Q: The target is a bacterial DUF4365 domain-containing protein: MFKNVSSKQKGSVIENRAVELITLGSDGQLTCYLPQSDDDGIDIIVNKKGHFQSLYLQVKSRFALNGNQFIQNVGISTFSSHESFYLLFFYFNTRTLEIECVWLIPSMEFEQLAYLKKAGATYKEFYRFSANPYSDNNQWSKFRYDKTALGNKLLSLLP

The starting binder is a nanobody, numbered sequentially along its chain: QVQLQESGGGLVQAGGSLRLSCAAAGRTSGIVVIGWFRQAPGKEREFVGTMLWFESSTYYADSVKGRFIISRDNAKNTVYLQMNSLKPEDTAVYYCAAEVFLRRERDLEVYWGQGTQVTVSS

Folding the sequences together gives this model.
Amino acid sequence: MFKNVSSKQKGSVIENRAVELITLGSDGQLTCYLPQSDDDGIDIIVNKKGHFQSLYLQVKSRFALNGNQFIQNVGISTFSSHESFYLLFFYFNTRTLEIECVWLIPSMEFEQLAYLKKAGATYKEFYRFSANPYSDNNQWSKFRYDKTALGNKLLSLLP
Amino acid sequence: QVQLQESGGGLVQAGGSLRLSCAAAGRTSGIVVIGWFRQAPGKEREFVGTMLWFESSTYYADSVKGRFIISRDNAKNTVYLQMNSLKPEDTAVYYCAAEVFLRRERDLEVYWGQGTQVTVSS
Repeated sequence: MFKNVSSKQKGSVIENRAVELITLGSDGQLTCYLPQSDDDGIDIIVNKKGHFQSLYLQVKSRFALNGNQFIQNVGISTFSSHESFYLLFFYFNTRTLEIECVWLIPSMEFEQLAYLKKAGATYKEFYRFSANPYSDNNQWSKFRYDKTALGNKLLSLLP
Repeated sequence: QVQLQESGGGLVQAGGSLRLSCAAAGRTSGIVVIGWFRQAPGKEREFVGTMLWFESSTYYADSVKGRFIISRDNAKNTVYLQMNSLKPEDTAVYYCAAEVFLRRERDLEVYWGQGTQVTVSS
């Protein structure tokens, strides 16, 4: 399914869905900005109206599982550990055209919990995330949210 | 990496107007939010208003809403605070601040100007 949808198109689709979920889920209290740079690892900047501080999201998505696992690699060159930085992972269900689930992960906890794959001959160093999206019993389950809760959760992270 | 310089403060009569400027220099391409804050003697620094850099959307504290206007000059990397219908309660040192994403360092910094005094006499 979707053989002719490029990785760039898939990314754009997910970013648009993320803006929708964040805006509506926060009842319009959050605004989103999509930076044009693609080499800094920040895909969405989220600001609360009337507030100075922002949240900075790296967004990743998969449209299929590997077996029963959602797998995401995060390159060291685009990863930053900071209290304002979060990873936002979307599992997109191609049969329903809906977001199946979302992980919102503080970058500081991701750095501590994720498996770090050291550089090899043909690849650079990266962090690996792997989770069964239907299991409540793994180290990532506490960061999994229903898509409709994403906006309110992000809003709660801004004082 | 980013330098902010306020100007335009001074003494003004109640009901008057004043325009503050905040000139940004250095690595300004990483600016995400510009904010105006103020601090009266013996009080905590308080939020006045912000501008989201890429959308130019503005937001204000309730105490200044309708009287203060934030604008910018894209060609000069300068943000303005137009203060109208000034009251003695607006007397404070006004600061601009920028939240900056340092892309090379993959880090965030907040930079503050030195402040400019605004005094509103009755």

A: All structures and binding effects here, however plausible, are computed rather than measured.

Q: What does Y59D+R103V+R106D do to the nanobody?

A: Binder Y59 in CDR2 rests on target K49 and G50. In CDR3, R103 forms a salt bridge with target D40, and R106 hydrogen-bonds to target S77 and S80. Predicted affinity falls with these substitutions. The mutant has no reliable pose, but losing two arginines and adding two aspartates probably suits the target's acidic loop poorly.

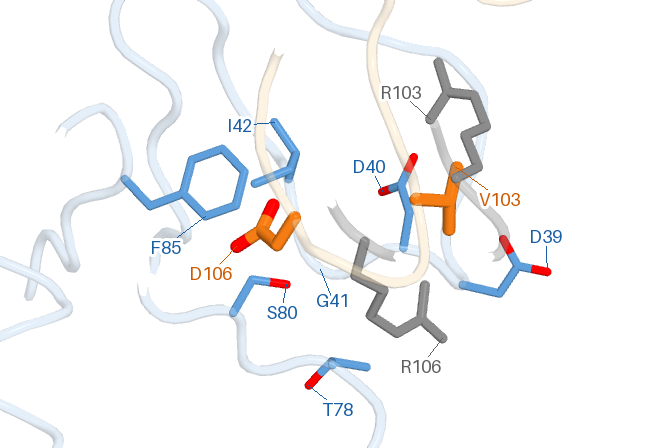
R106D and R103V are overlaid on the earlier pose near target D40, T78 and S80, with old side chains gray, new ones orange and target residues blue. Only one of the repeated predictions is pictured each time, with dashes for its possible hydrogen bonds; only those that persist from model to model count as bonds in the text.

Q: What about G35Q+F54Y+Y59M?

A: Binder G35 grazes target F52, F54 lies against target Y33, and Y59 meets target K49 and G50. Computed binding goes down. The mutant cannot be placed with confidence, so contacts do not reveal which substitution is responsible.

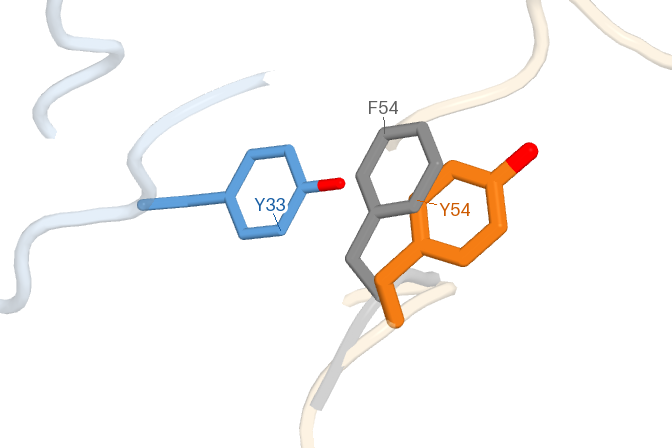
F54Y is superimposed on the earlier pose beside target Y33.

Q: Binder V110 in CDR3 touches target F52. How does V110D fare?

A: It is predicted to be harmful, and the starting design remains the baseline. No dependable pose emerges. One possibility is that another negative charge is unwelcome in a loop already carrying E99 and D107.

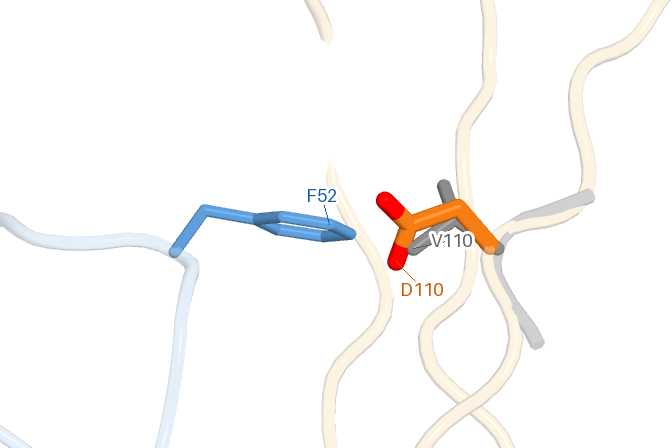
V110D is shown on the earlier pose next to target F52.

Q: What happens with L52N+Y59S+D107N?

A: Binder L52 sits against target N47, Y59 covers target K49 and G50, and D107 only brushes target H82. Predicted affinity rises, making this mutant the baseline. Binder N52 hydrogen-bonds to target N47, N107 settles against target H82, and S59 keeps only target G50. The pose shifts too, moving binder F101 from target D40 and I42 toward P35 and I45. Pairing two amides and removing an acid may both help, though neither is isolated.

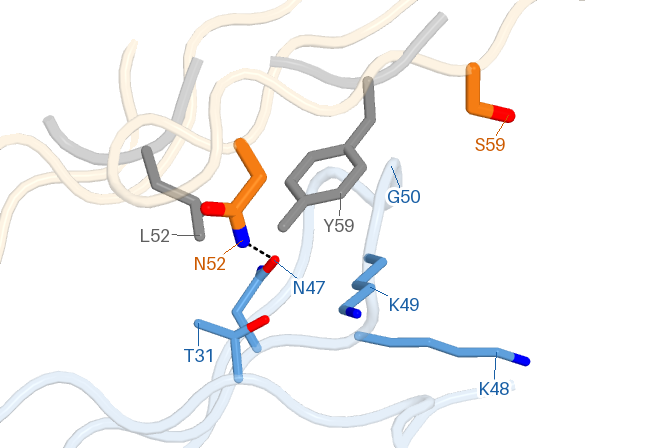
L52N and Y59S appear with target N47, K49 and G50.

Q: From there, what does S59Y+E99N+N107R do?

A: Binder S59 touches target G50, and N107 touches target H82. Binder E99 in CDR3 lies along target F52, Q53 and S54, hydrogen-bonding to S54. The modelled interface improves, and all three substitutions carry forward. The restored Y59 regains target K49, R107 stays on target H82, and N99 bonds to the backbone of target F52. Binder E105 and L108 gain backbone hydrogen bonds to target S80 and S84, respectively. A less acidic CDR3 may seat better, but the restored tyrosine could also contribute.

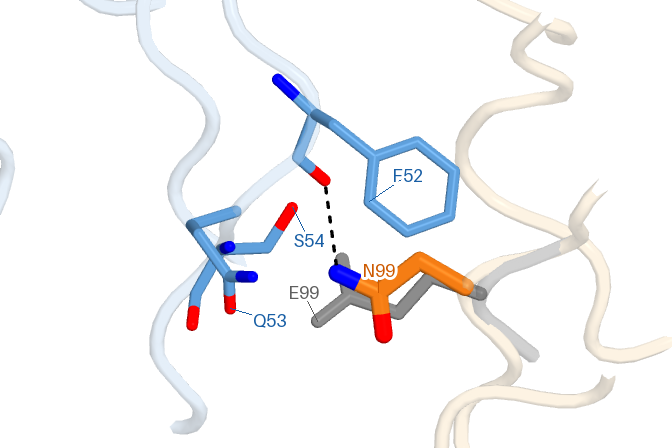
E99N is shown beside target F52, Q53 and S54.

Q: And I34H+G35P+A97L?

A: All three binder positions lie near target F52: I34 and G35 in CDR1 scarcely reach it, while A97 in CDR3 rests against it. Predicted affinity falls sharply, leaving no trustworthy pose. Proline may distort the nanobody's strand, and the larger leucine may crowd the space that receives the target's ring.

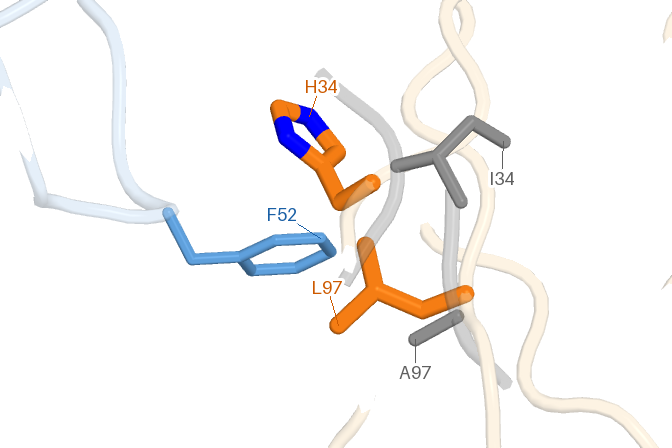
I34H and A97L are laid onto the earlier pose around target F52.

Q: How does S29Q+F101W+L108M compare with the baseline?

A: Binder S29 skims target Y33, and F101 contacts target P35, I45 and Y56. Binder L108 lies across target S54, L55, Y56 and S84, with a backbone bond to S84. Computed binding goes down. Q29 remains peripheral and W101 adds target D43, but M108 trades all of leucine's contacts for target I45. Binder E105 also loses its bond to target S80. The bigger ring or the flexible methionine may displace this stretch of CDR3.

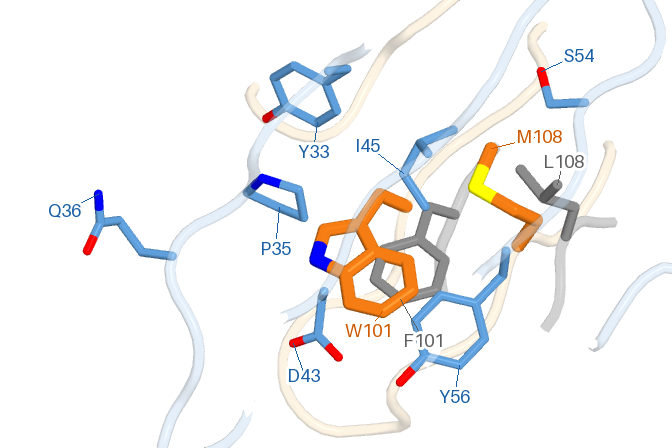
L108M and F101W are drawn with target P35, D43, I45 and Y56.

Q: Binder V110 still touches target F52. What does V110D do on the present baseline?

A: This time it is predicted to be helpful, and it joins the baseline. D110 keeps target F52 and adds a hydrogen bond to target Q53. Binder N99 picks up Q53 as well, and moves its hydrogen bonding from target F52 to S54. The same substitution thus has opposite effects in two backgrounds. Plausibly, the shifted pose or the removal of binder E99 and D107 now lets a carboxylate fit here.

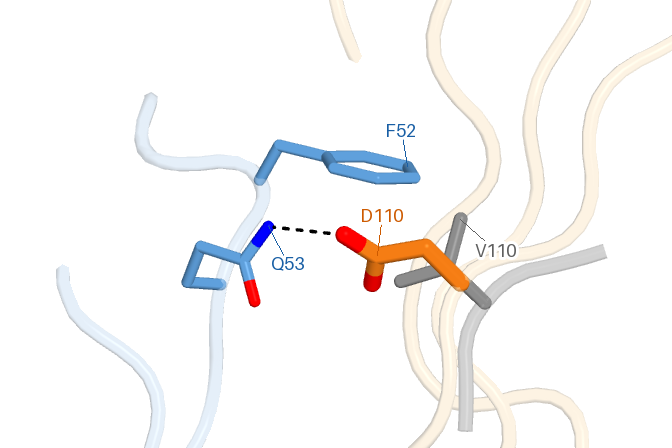
V110D is pictured with target F52 and Q53.

Q: What comes of A98G+E105Q+L108Y?

A: Binder A98 is marginally in touch with target F52, E105 bonds through its backbone to target S80, and L108 spans target S54 to Y56 and S84. The modelled interface deteriorates badly. G98 and Q105 keep their predecessors' contacts. Y108 covers the same residues but loses the backbone bond to target S84, and binder N99 leaves target Q53. Tyrosine's bulk or glycine's flexibility may matter, although these small contact changes hardly explain so large a drop.

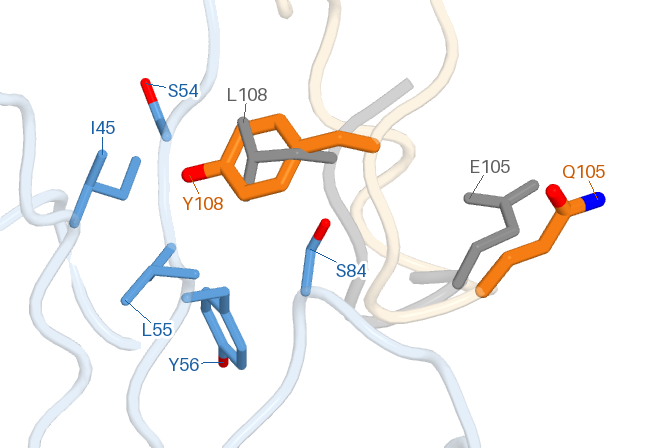
L108Y and E105Q appear with target S54, L55, Y56 and S84.

Q: What is the effect of V33F+F54R+R107A?

A: Binder V33, F54 and R107 lean on target F52, Y33 and H82, respectively. Computed binding goes down steeply. Binder F33 meets target N47 instead, R54 keeps target Y33 and bonds to the backbone of target L34, and A107 only grazes target F85. Hydrogen bonds from binder N99 to the target S54 backbone and from E105 to target S80 disappear. Giving up contacts with two target rings may outweigh the new bond.

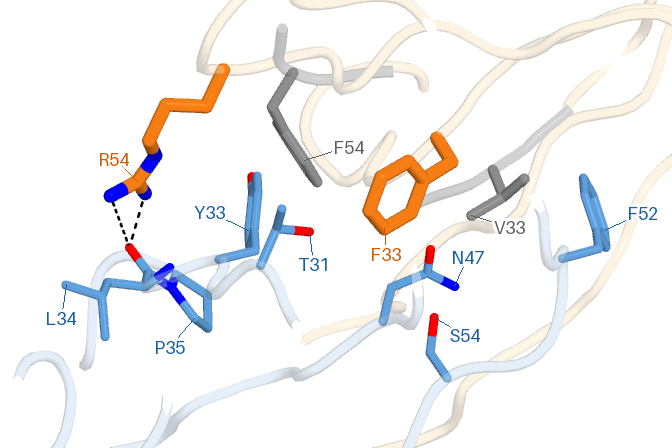
V33F and F54R are shown among target Y33, L34, N47 and F52.

Q: And R106H+R107S+D110S?

A: In this baseline, binder R106 forms salt bridges with target D39 and D43, hydrogen-bonds to target Y56 and the T78 backbone, and touches target F85. Binder R107 meets target H82, and D110 engages target F52 and Q53. Predicted affinity falls. Both serines preserve their positions' contacts, whereas H106 stays against target Y56 and T78 without either salt bridge. Histidine, shorter and mostly neutral, is the likeliest cause, and a new bond from binder E109 to target H82 apparently cannot compensate.

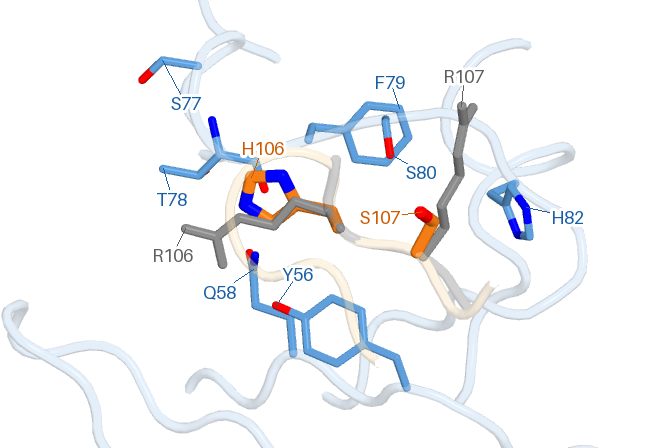
R106H and R107S are drawn near target Y56, T78, S80 and H82.

Q: How does F54I+N99E+R106G turn out?

A: Binder F54 contacts target Y33, N99 bonds to target S54, and R106 bridges target D39 and D43. The combination is predicted to be very harmful, and its pose is uncertain. Glycine cannot supply arginine's salt bridges, while glutamate returns an acid to a loop that now holds D110. Losing the aromatic ring may add to the cost.

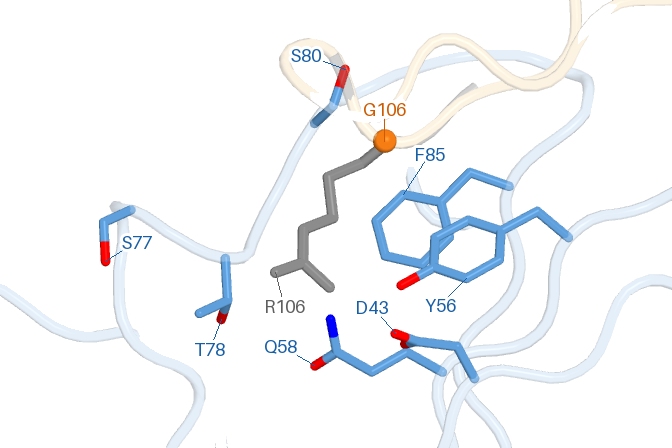
R106G is overlaid on the earlier pose near target D43, Y56, T78 and F85.

Q: What about S56G+N99E+R106P?

A: Binder S56 has no lasting target contact, while N99 lies along target F52 to S54 and R106 reaches target D39, D43 and Y56. Predicted affinity falls a long way, with no convincing placement. This mutant and the previous one share N99E and the loss of R106, which casts suspicion on both without separating them. Proline could also bend CDR3 unfavorably.

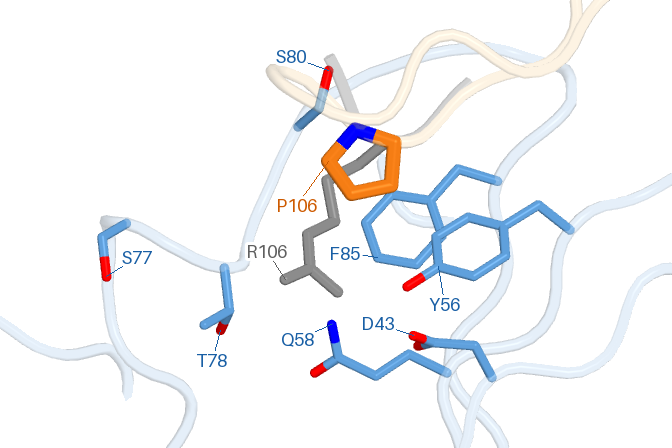
R106P is superimposed on the earlier pose beside target D43, Y56, T78 and F85.

Q: What does F101H+R103L+L108V do?

A: Binder F101 and L108 both lie against target Y56. Binder R103 now bonds to the backbone of target Q36 and S37 and forms a salt bridge with target D38. The modelled interface deteriorates severely, and new contacts cannot be assigned. Polar histidine and shorter valine probably cover the hydrophobic strand surface less well, and leucine cannot pair with an acid.

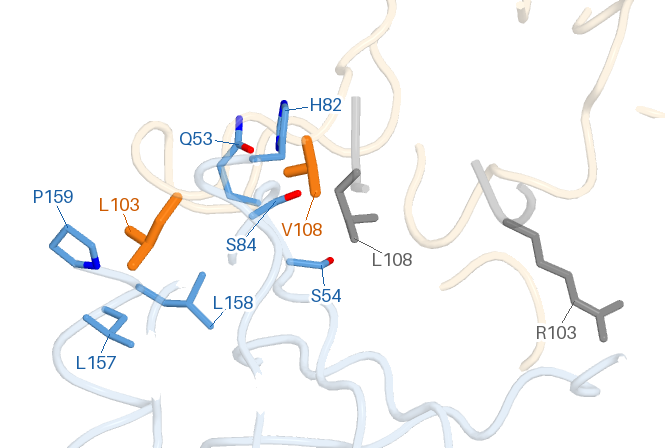
L108V and R103L are laid onto the earlier pose, with target Q53, S54, H82 and S84 drawn.

Q: And V33F+R103L+R107H?

A: Binder V33 touches target F52, R103 holds target Q36 to D38, and R107 rests on target H82. Computed binding goes down greatly. Without a reliable pose the reason is tentative: the mutant sheds two positive charges, and phenylalanine may be too large for valine's place.

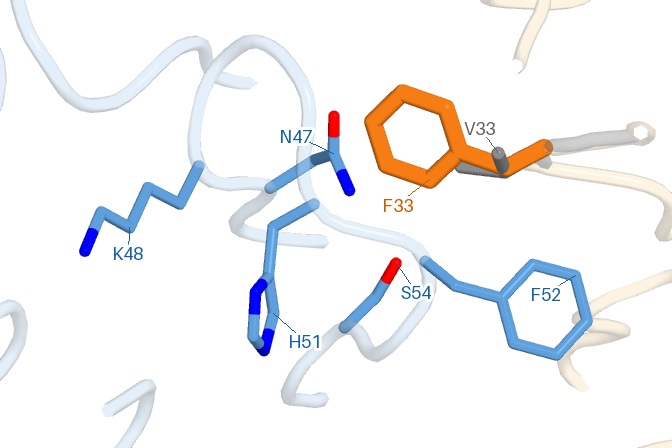
V33F is shown on the earlier pose near target N47, H51 and F52.

Q: Which design comes out best overall?

A: The baseline carrying L52N+E99N+D107R+V110D, whose predicted binding is far better than the starting design's: QVQLQESGGGLVQAGGSLRLSCAAAGRTSGIVVIGWFRQAPGKEREFVGTMNWFESSTYYADSVKGRFIISRDNAKNTVYLQMNSLKPEDTAVYYCAANVFLRRERRLEDYWGQGTQVTVSS

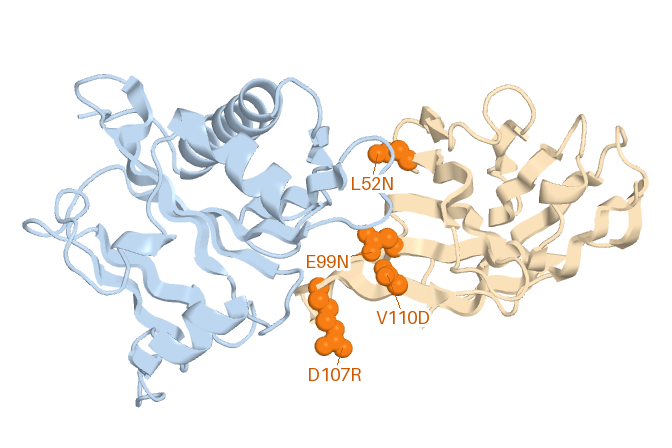
The whole final complex has the target in pale blue and the binder in pale orange, with side chains that differ from the start as orange spheres.

Q: What does this target want from a binder?

A: The predictions favor enclosing target F52 with binder F37 and the compact V33, T50 and A97. They favor hydrophobic cover around target I45 and Y56 from binder F101 and L108, with aromatic F54 on target Y33 and Y59 on target K49 and G50. Arginines at binder 103 and 106 reach the acidic target residues D38, D39 and D43, while R107 lies on target H82. Short polar side chains supply hydrogen bonds: binder N52 to target N47, N99 to target S54, and D110 to target Q53.

They disfavor crowding target F52, stripping the CDR3 arginines and replacing binder L108, though these lessons come from combined substitutions. Acidic residues depend on context: binder D110 is favored only in the background where CDR3 has already shed two other acids.